# Substitutions in a nanobody against a Nonomuraea oxidoreductase

The target is a deazaflavin-dependent oxidoreductase of the nitroreductase family, from Nonomuraea.

Target sequence: MSDLVITTVGRKTGRLRTTTHAYSSDDGHLVLIGPGSERGPHLPGWYRDLVAHPEAEVQLGDKKLHVRAHTAHGAERRRLWNELVASRPVYQRYANAARGEIPVVVLEETA

Starting nanobody: QVQLVESGGGLVQPGGSLRLSCAASGFTIRDNYMTWVRQAPGKGPEWIAVIFPLGGIVRTDSTKGRFTISRDNAKNTLYLQMTSLKPEDTALYYCAKVEPNPAEYAYRGPGTQVTVSS

Backbone model:
Amino acid sequence: MSDLVITTVGRKTGRLRTTTHAYSSDDGHLVLIGPGSERGPHLPGWYRDLVAHPEAEVQLGDKKLHVRAHTAHGAERRRLWNELVASRPVYQRYANAARGEIPVVVLEETA
Amino acid sequence: QVQLVESGGGLVQPGGSLRLSCAASGFTIRDNYMTWVRQAPGKGPEWIAVIFPLGGIVRTDSTKGRFTISRDNAKNTLYLQMTSLKPEDTALYYCAKVEPNPAEYAYRGPGTQVTVSS
Repeated sequence: MSDLVITTVGRKTGRLRTTTHAYSSDDGHLVLIGPGSERGPHLPGWYRDLVAHPEAEVQLGDKKLHVRAHTAHGAERRRLWNELVASRPVYQRYANAARGEIPVVVLEETA
Repeated sequence: QVQLVESGGGLVQPGGSLRLSCAASGFTIRDNYMTWVRQAPGKGPEWIAVIFPLGGIVRTDSTKGRFTISRDNAKNTLYLQMTSLKPEDTALYYCAKVEPNPAEYAYRGPGTQVTVSS
């Protein structure tokens, strides 16, 4: 599993935030897990950026993509989560340690 | 050498429209993150919109969709279309080339004044 670099826009500041994440592919979409803890009231900046402004740019090696993010819910989330855990069992340990449901974030390339 | 030159500002009545231009030289706007920012007298800078290299757009919530960033890559020019202008939009408007991490304005233009007054 490779890393992606994502650039998001801060809702209040308009500043760019660039972060690196492990990802999976699903039927041409890129899939990340969101923050794994409910202990703090603060969500990581990259996730808050995407909730507020779902447009982002992703770099995979030499390739750049423009994407739109959404958080998977219901049947979509259950399917993706099962696939993520099947490929990377460590995600189940993250879920066991989390106080709530770990968000599954889907990045869709936009035309 | 990088240059950004804004134009299109001026005096406009409330409810009016303006289109600001930002002519870029020394780099290609298509390959860069570009932004419009405004600064009213005695206030700090306020971001308005960002356009991504691949064309995606994010706009600040405070202008409530009245301002739209765009570009013409063939002319190497960035635009800000402003509509439904209000007196509180009175500010110096400038474009900037933005670097991700650290997120700084790598270069900005001198700006163009927009004054909204009866």

The site is mostly β-strand. It spans target T7 to T18, including a loop at R11 to T13, together with H53, E55 to E57 and K64 to H66. Numbering is sequential along each chain and follows no antibody scheme.

Every structure and effect on binding here is computed by a predictive model, not measured. Each trial modifies the incumbent, the best design so far, and is compared with it.

## Trial 1: A103R and E104D

In CDR3, A103 rests against target R15 and L16, its backbone hydrogen-bonded to R15, which E104 only grazes. The pair is predicted to be tolerated, and the incumbent stays. Neither new residue holds a steady contact, suggesting that this edge of the interface contributes little.

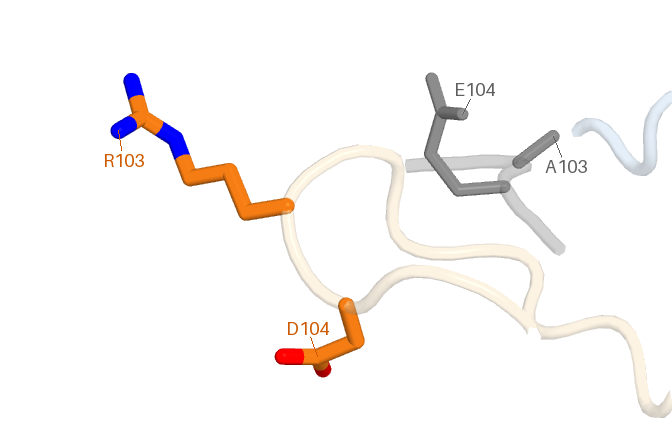
A103R and E104D, with the old binder laid onto the new pose, old side chains gray and new ones orange; target residues, blue in other close-ups, are too distant to draw. In every panel, a dashed line is a polar contact in that particular model; the text counts only contacts that most of the models share.

## Trial 2: P100L and N101Y

Binder P100 lies against target L16, and N101 hydrogen-bonds to the backbone of target T18. Predicted affinity falls. Leucine still reaches L16, but tyrosine finds no stable partner. Either the lost bond or the loss of proline's rigidity could be responsible.

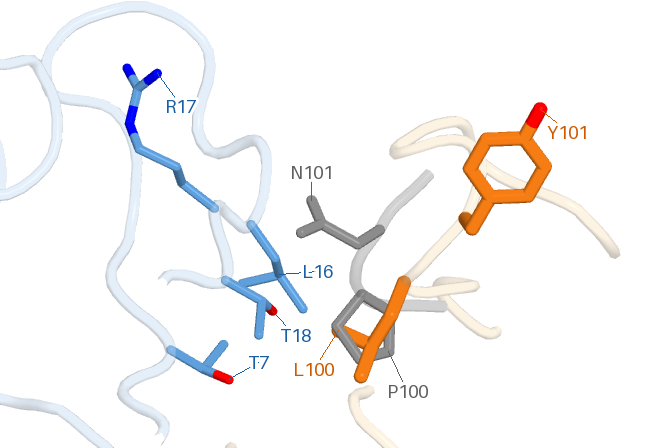
P100L and N101Y beside target T7, L16, R17 and T18.

## Trial 3: N101Y

Now only the asparagine bonded to target T18 changes. Predicted affinity is essentially unchanged, and the substitution is not kept. Tyrosine again makes no lasting contact, so the bond looks dispensable, and the previous loss probably came from P100L or the combination.

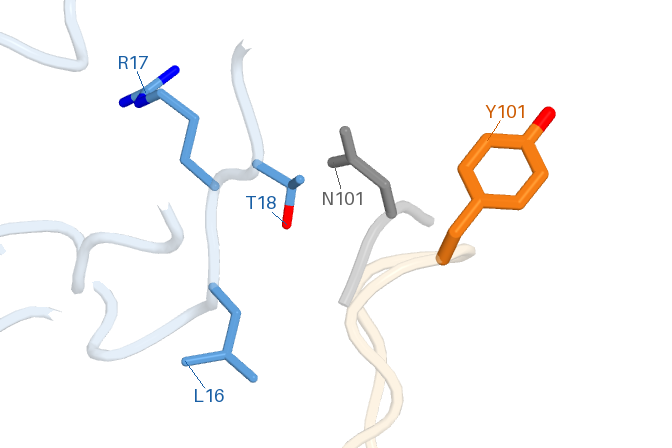
N101Y beside target L16, R17 and T18.

## Trial 4: F52W

F52, in CDR2, nestles among target V9, A56, E57 and H66. Tryptophan is predicted to be severely damaging. The nanobody can no longer be placed with confidence, plausibly because the larger indole does not fit between these residues.

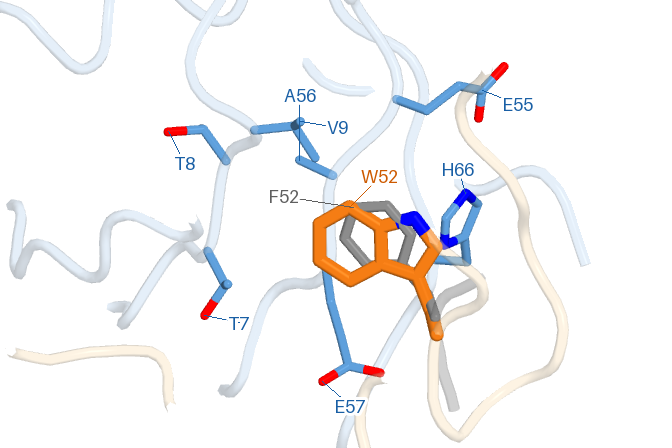
F52W among target V9, A56, E57 and H66.

## Trial 5: N101D and A106P

Binder N101 bonds to the target T18 backbone, while A106 has no regular partner. The modelled interaction is about as strong as before, so the incumbent stands. Aspartate, which cannot donate a side-chain hydrogen bond, merely brushes T18, and the proline stays uninvolved. Again that bond seems optional.

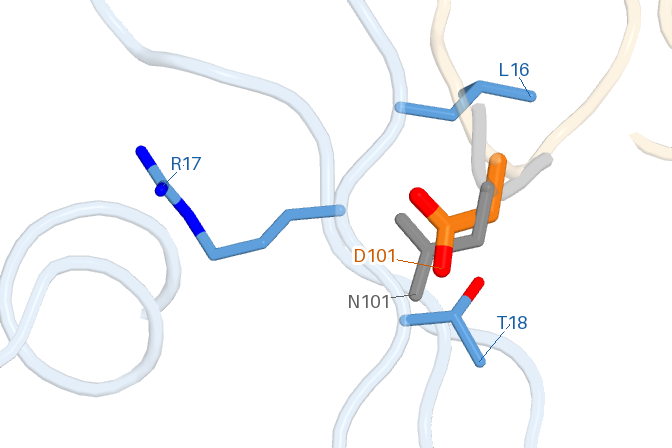
N101D near target L16, R17 and T18.

## Trial 6: G56L and V58D

In CDR2, G56 skims target H66, and V58 leans on target V9 and H53. Predicted affinity decreases sharply, and no reliable pose emerges. Burying a carboxylate against V9 could be costly, as could replacing a flexible glycine, but the effects cannot be separated.

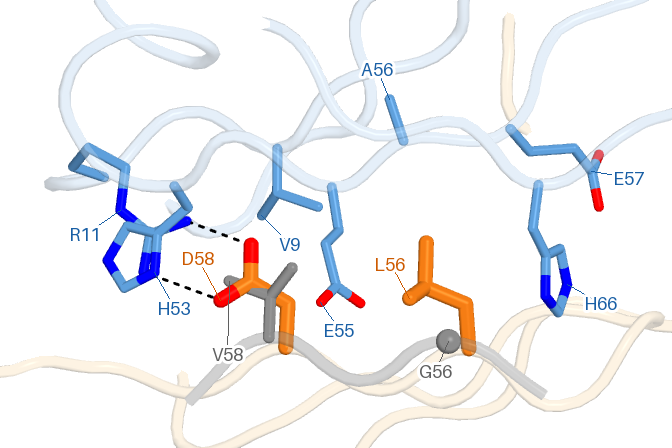
G56L and V58D with target V9, H53, H66 and their neighbours.

## Trial 7: P53N

Binder P53 sits against target E57. Asparagine is predicted to be tolerated, without displacing the incumbent. It touches and hydrogen-bonds to target E57 and K64, bonding to E57 through its backbone. The cost of stripping water from a polar side chain may offset these gains.

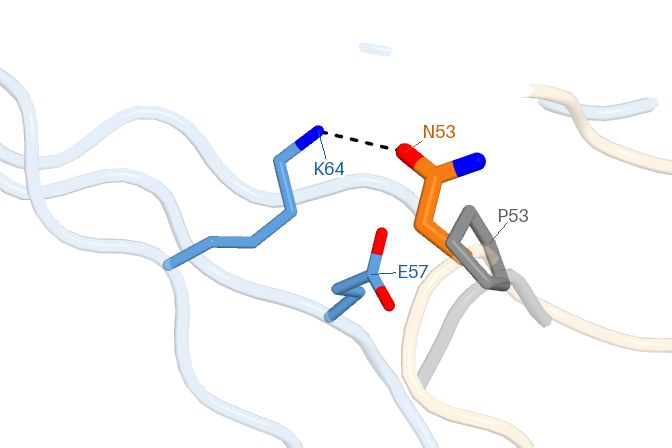
P53N beside target E57 and K64.

## Trial 8: L54F

Binder L54 makes a backbone hydrogen bond to target E57 and fits against E57, K64, L65 and H66. The variant is expected to be a much weaker binder. With no trustworthy pose, we can only infer that a rigid ring suits this spot less than leucine's smaller, branched shape.

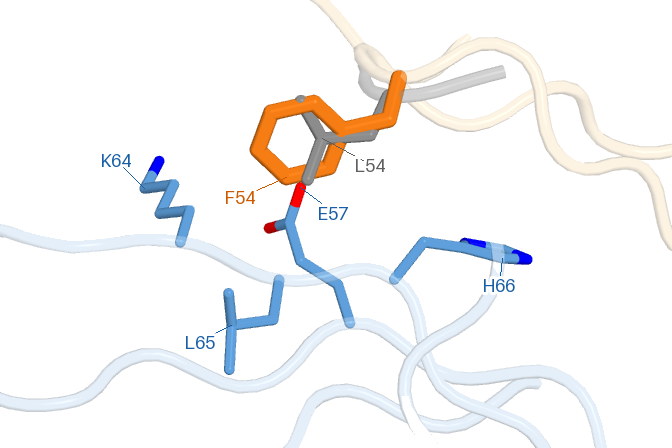
L54F against target E57, K64, L65 and H66.

## Trial 9: F52N

Asparagine replaces the ring that covers target V9, A56, E57 and H66. The modelled interaction gets far weaker, and the placement becomes uncertain. A small polar amide presumably cannot supply phenylalanine's broad nonpolar surface.

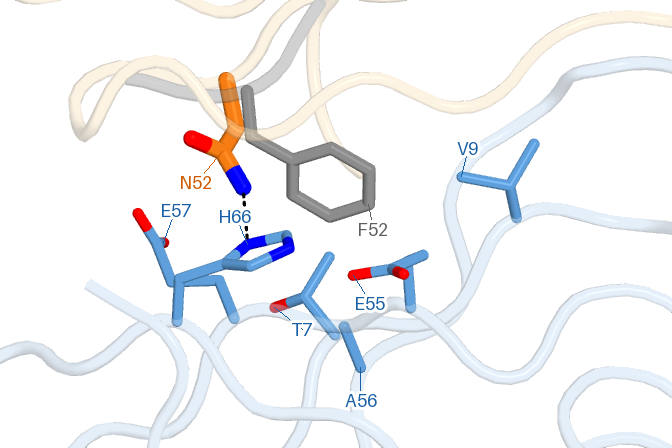
F52N among target V9, A56, E57 and H66.

## Trial 10: P102S

P102, in CDR3, has no steady contact with the target. Predicted affinity rises, and P102S is carried forward. Serine itself only grazes target R15, but binder N101 gains a backbone-to-backbone hydrogen bond with target L16. Removing proline's constraint probably lets the loop settle along the strand.

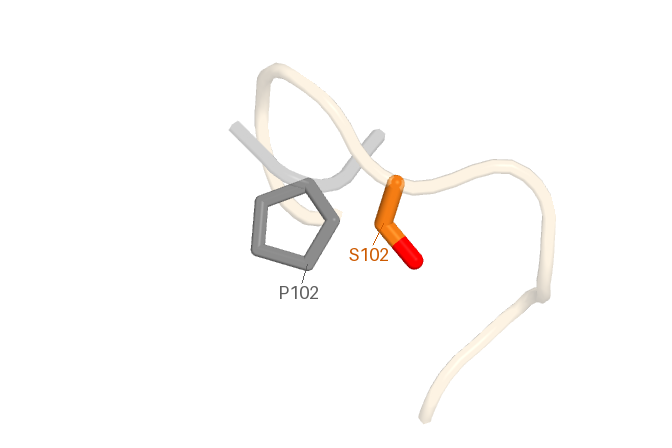
P102S, with no target residue close enough to draw.

## Trial 11: F52A and S102A

Binder F52 contacts target V9, A56, E57 and H66, while S102 brushes target R15. Together the substitutions are predicted to be very damaging. The pose shifts: A52 meets target A97, and A102 lightly touches target A22. Binder Y33 loses its hydrogen bond to target E57, and binder P53 and L54 slip off E57 and H66 respectively. Earlier trials make the missing ring the likelier cause, although S102A is not isolated.

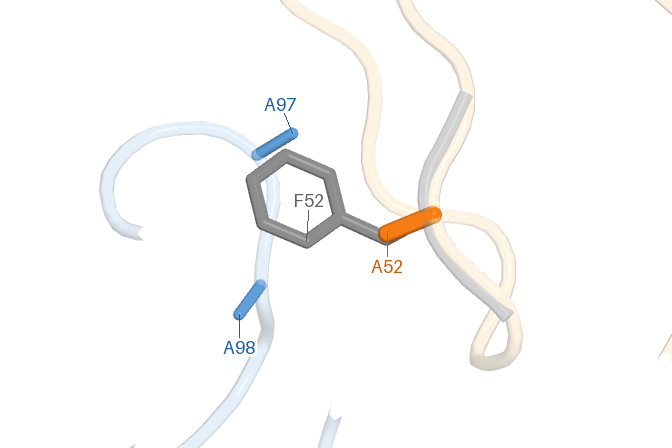
F52A near target A97 and A98, with the old binder laid onto the new pose.

## Trial 12: Y33I and F52G

Y33, in CDR1, lies over target T7 and L16 and hydrogen-bonds to E57, while F52 covers the patch around target V9. Predicted affinity decreases. The nanobody docks differently, with I33 against target G36 and Y94 and G52 just reaching target A97 and A98. Losing both rings probably leaves too little to hold the original site.

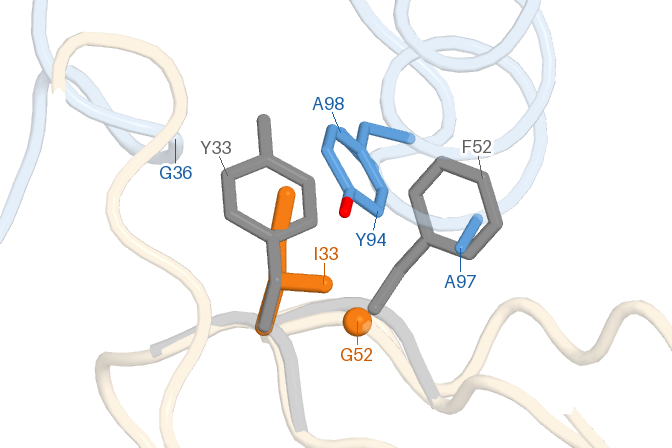
Y33I and F52G near target G36, Y94, A97 and A98, with the old binder laid onto the new pose.

## Trial 13: V98M

V98, in CDR3, touches target L16. Methionine is predicted to be advantageous and joins the incumbent. It reaches target R15 as well as L16, and elsewhere binder W47, V50 and V58 pick up target H53, V9 and E55 respectively. The longer, flexible side chain seems to let the whole face seat more closely.

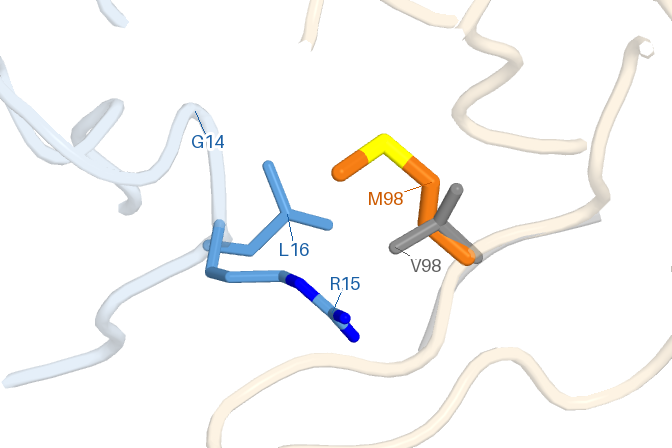
V98M beside target G14, R15 and L16.

## Trial 14: M98W

Tryptophan replaces the methionine lying along target R15 and L16. This design is expected to be a weaker binder. Both contacts persist and binder Y33 gains a hydrogen bond to target T7, but V58 leaves target E55. The bulky ring may disturb the fit that methionine allows.

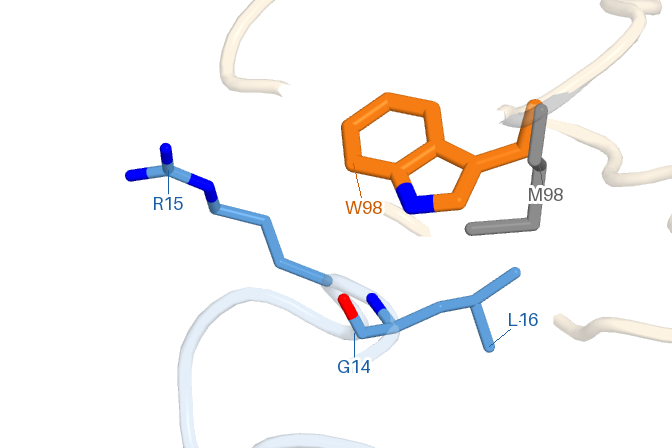
M98W beside target G14, R15 and L16.

## Trial 15: G56R

Binder G56 has only glancing contact with target H66. With arginine, predicted affinity falls. The new residue lies against H66 and hydrogen-bonds to target T110 and the A111 backbone, yet binder V50 and V58 lose target V9 and E55 respectively. Peripheral bonds apparently come at the expense of central packing.

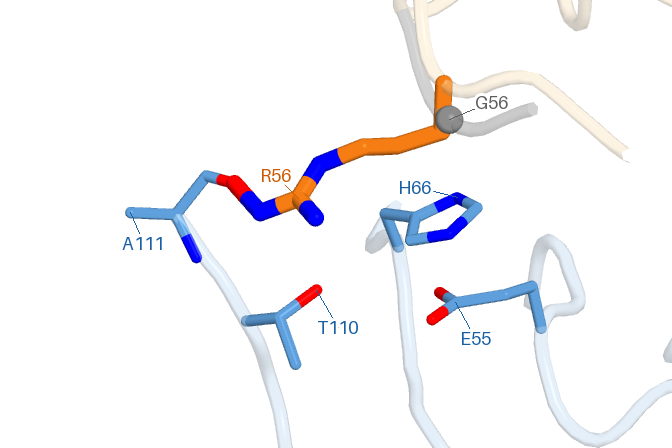
G56R with target E55, H66, T110 and A111.

## Trial 16: A103E

Binder A103 hydrogen-bonds through its backbone to target R15. Predicted affinity holds about level, and alanine is retained. Glutamate keeps that bond but forms no salt bridge with the arginine, consistent with a side chain that matters little.

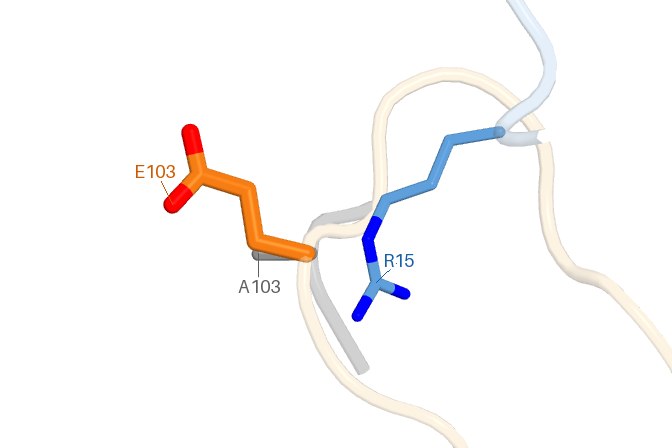
A103E beside target R15.

## Trial 17: V50L and P53I

In CDR2, V50 touches target V9 and P53 touches target E57. The modelled interaction gets stronger, and both substitutions are kept. L50 now reaches target L16, while I53 rests on target K64 and bonds to E57 through its backbone. Binder F52 gains target E55, though W47 loses its hydrogen bond to the target K12 backbone. Added nonpolar surface and a backbone NH, which proline lacks, may both help, but neither substitution can be credited alone.

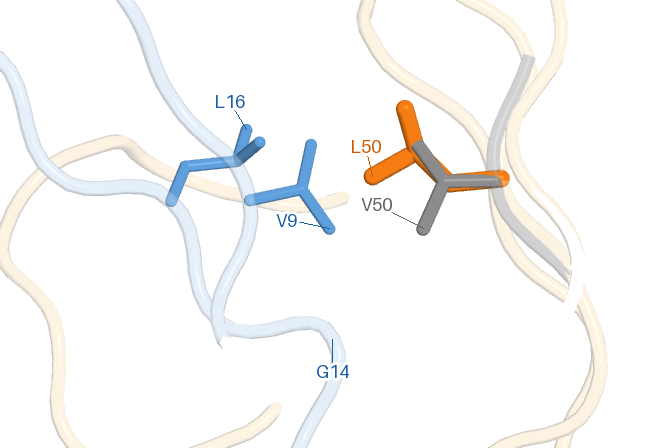
V50L with target V9, G14 and L16.

## Trial 18: V58I

Binder V58 sits against target V9 and H53. Isoleucine is predicted to be damaging. It touches both residues and target E55, so the contacts do not explain the loss; perhaps the extra carbon crowds a close fit.

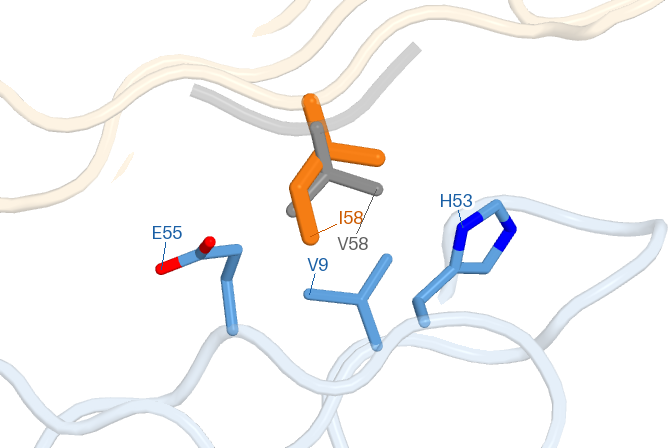
V58I against target V9, H53 and E55.

## Trial 19: I53Y and P100L

Binder I53 bonds to target E57 and leans on K64, while P100 contacts target L16. Predicted affinity decreases. The new residues preserve those contacts and W47 regains its bond to target K12, but Y33 loses target T7 and L50 moves from target L16 to V9. P100L has now appeared in two unfavourable pairs, which casts suspicion on it without clearing I53Y.

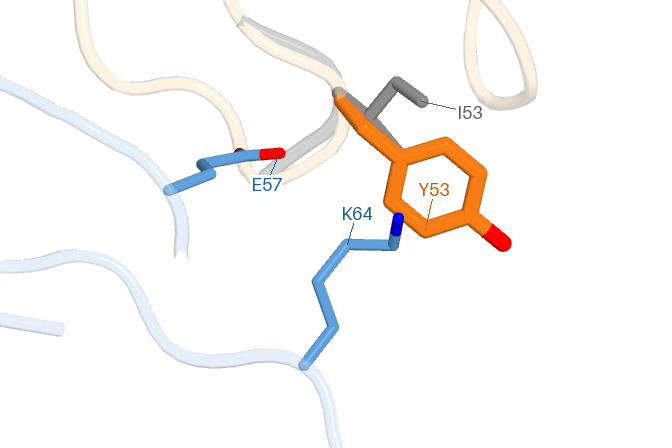
I53Y beside target E57 and K64.

## The design with V50L, P53I, V98M and P102S

The best design overall has a confidently modelled interface and is expected to be a much stronger binder than the start.

Final nanobody: QVQLVESGGGLVQPGGSLRLSCAASGFTIRDNYMTWVRQAPGKGPEWIALIFILGGIVRTDSTKGRFTISRDNAKNTLYLQMTSLKPEDTALYYCAKMEPNSAEYAYRGPGTQVTVSS

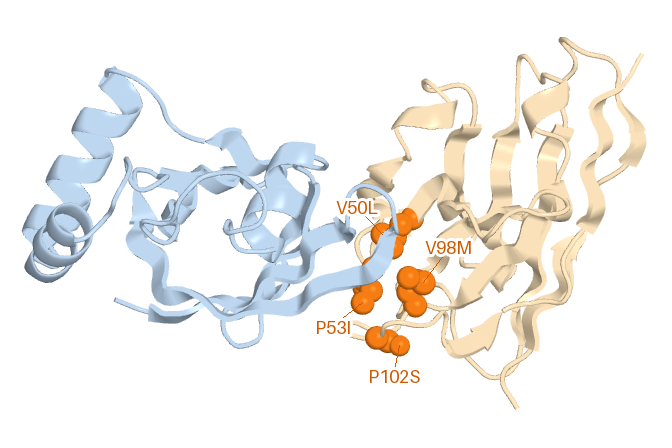
The final complex, with the target pale blue, the binder pale orange and the side chains from V50L, P53I, V98M and P102S as orange spheres.

## What this target wants

The predictions favor close nonpolar packing over target V9 and L16, with hydrogen bonds to target E57. CDR2 carries much of this: phenylalanine at 52, leucine at 54 and valine at 58 are preferred over every alternative tried. Leucine at 50 and isoleucine at 53 are favored as a pair, and the backbones of 53 and 54 join the Y33 side chain in bonding to target E57. Framework W47, never varied, lays an aromatic surface over target V9, T13, G14 and H53.

In CDR3, the predictions favor flexible methionine at 98, probably proline at 100, and serine over proline at 102, apparently so that the backbone can pair with target L16. Binder positions 101 and 103 accept varied side chains without predicted gain.

Avoid resizing binder 52, adding bulk at 54 or 58, or placing tryptophan at 98 or a large side chain at 56. Charge at 58 is also suspect. Extra polar contacts at the rim bring no predicted benefit when the central packing loosens.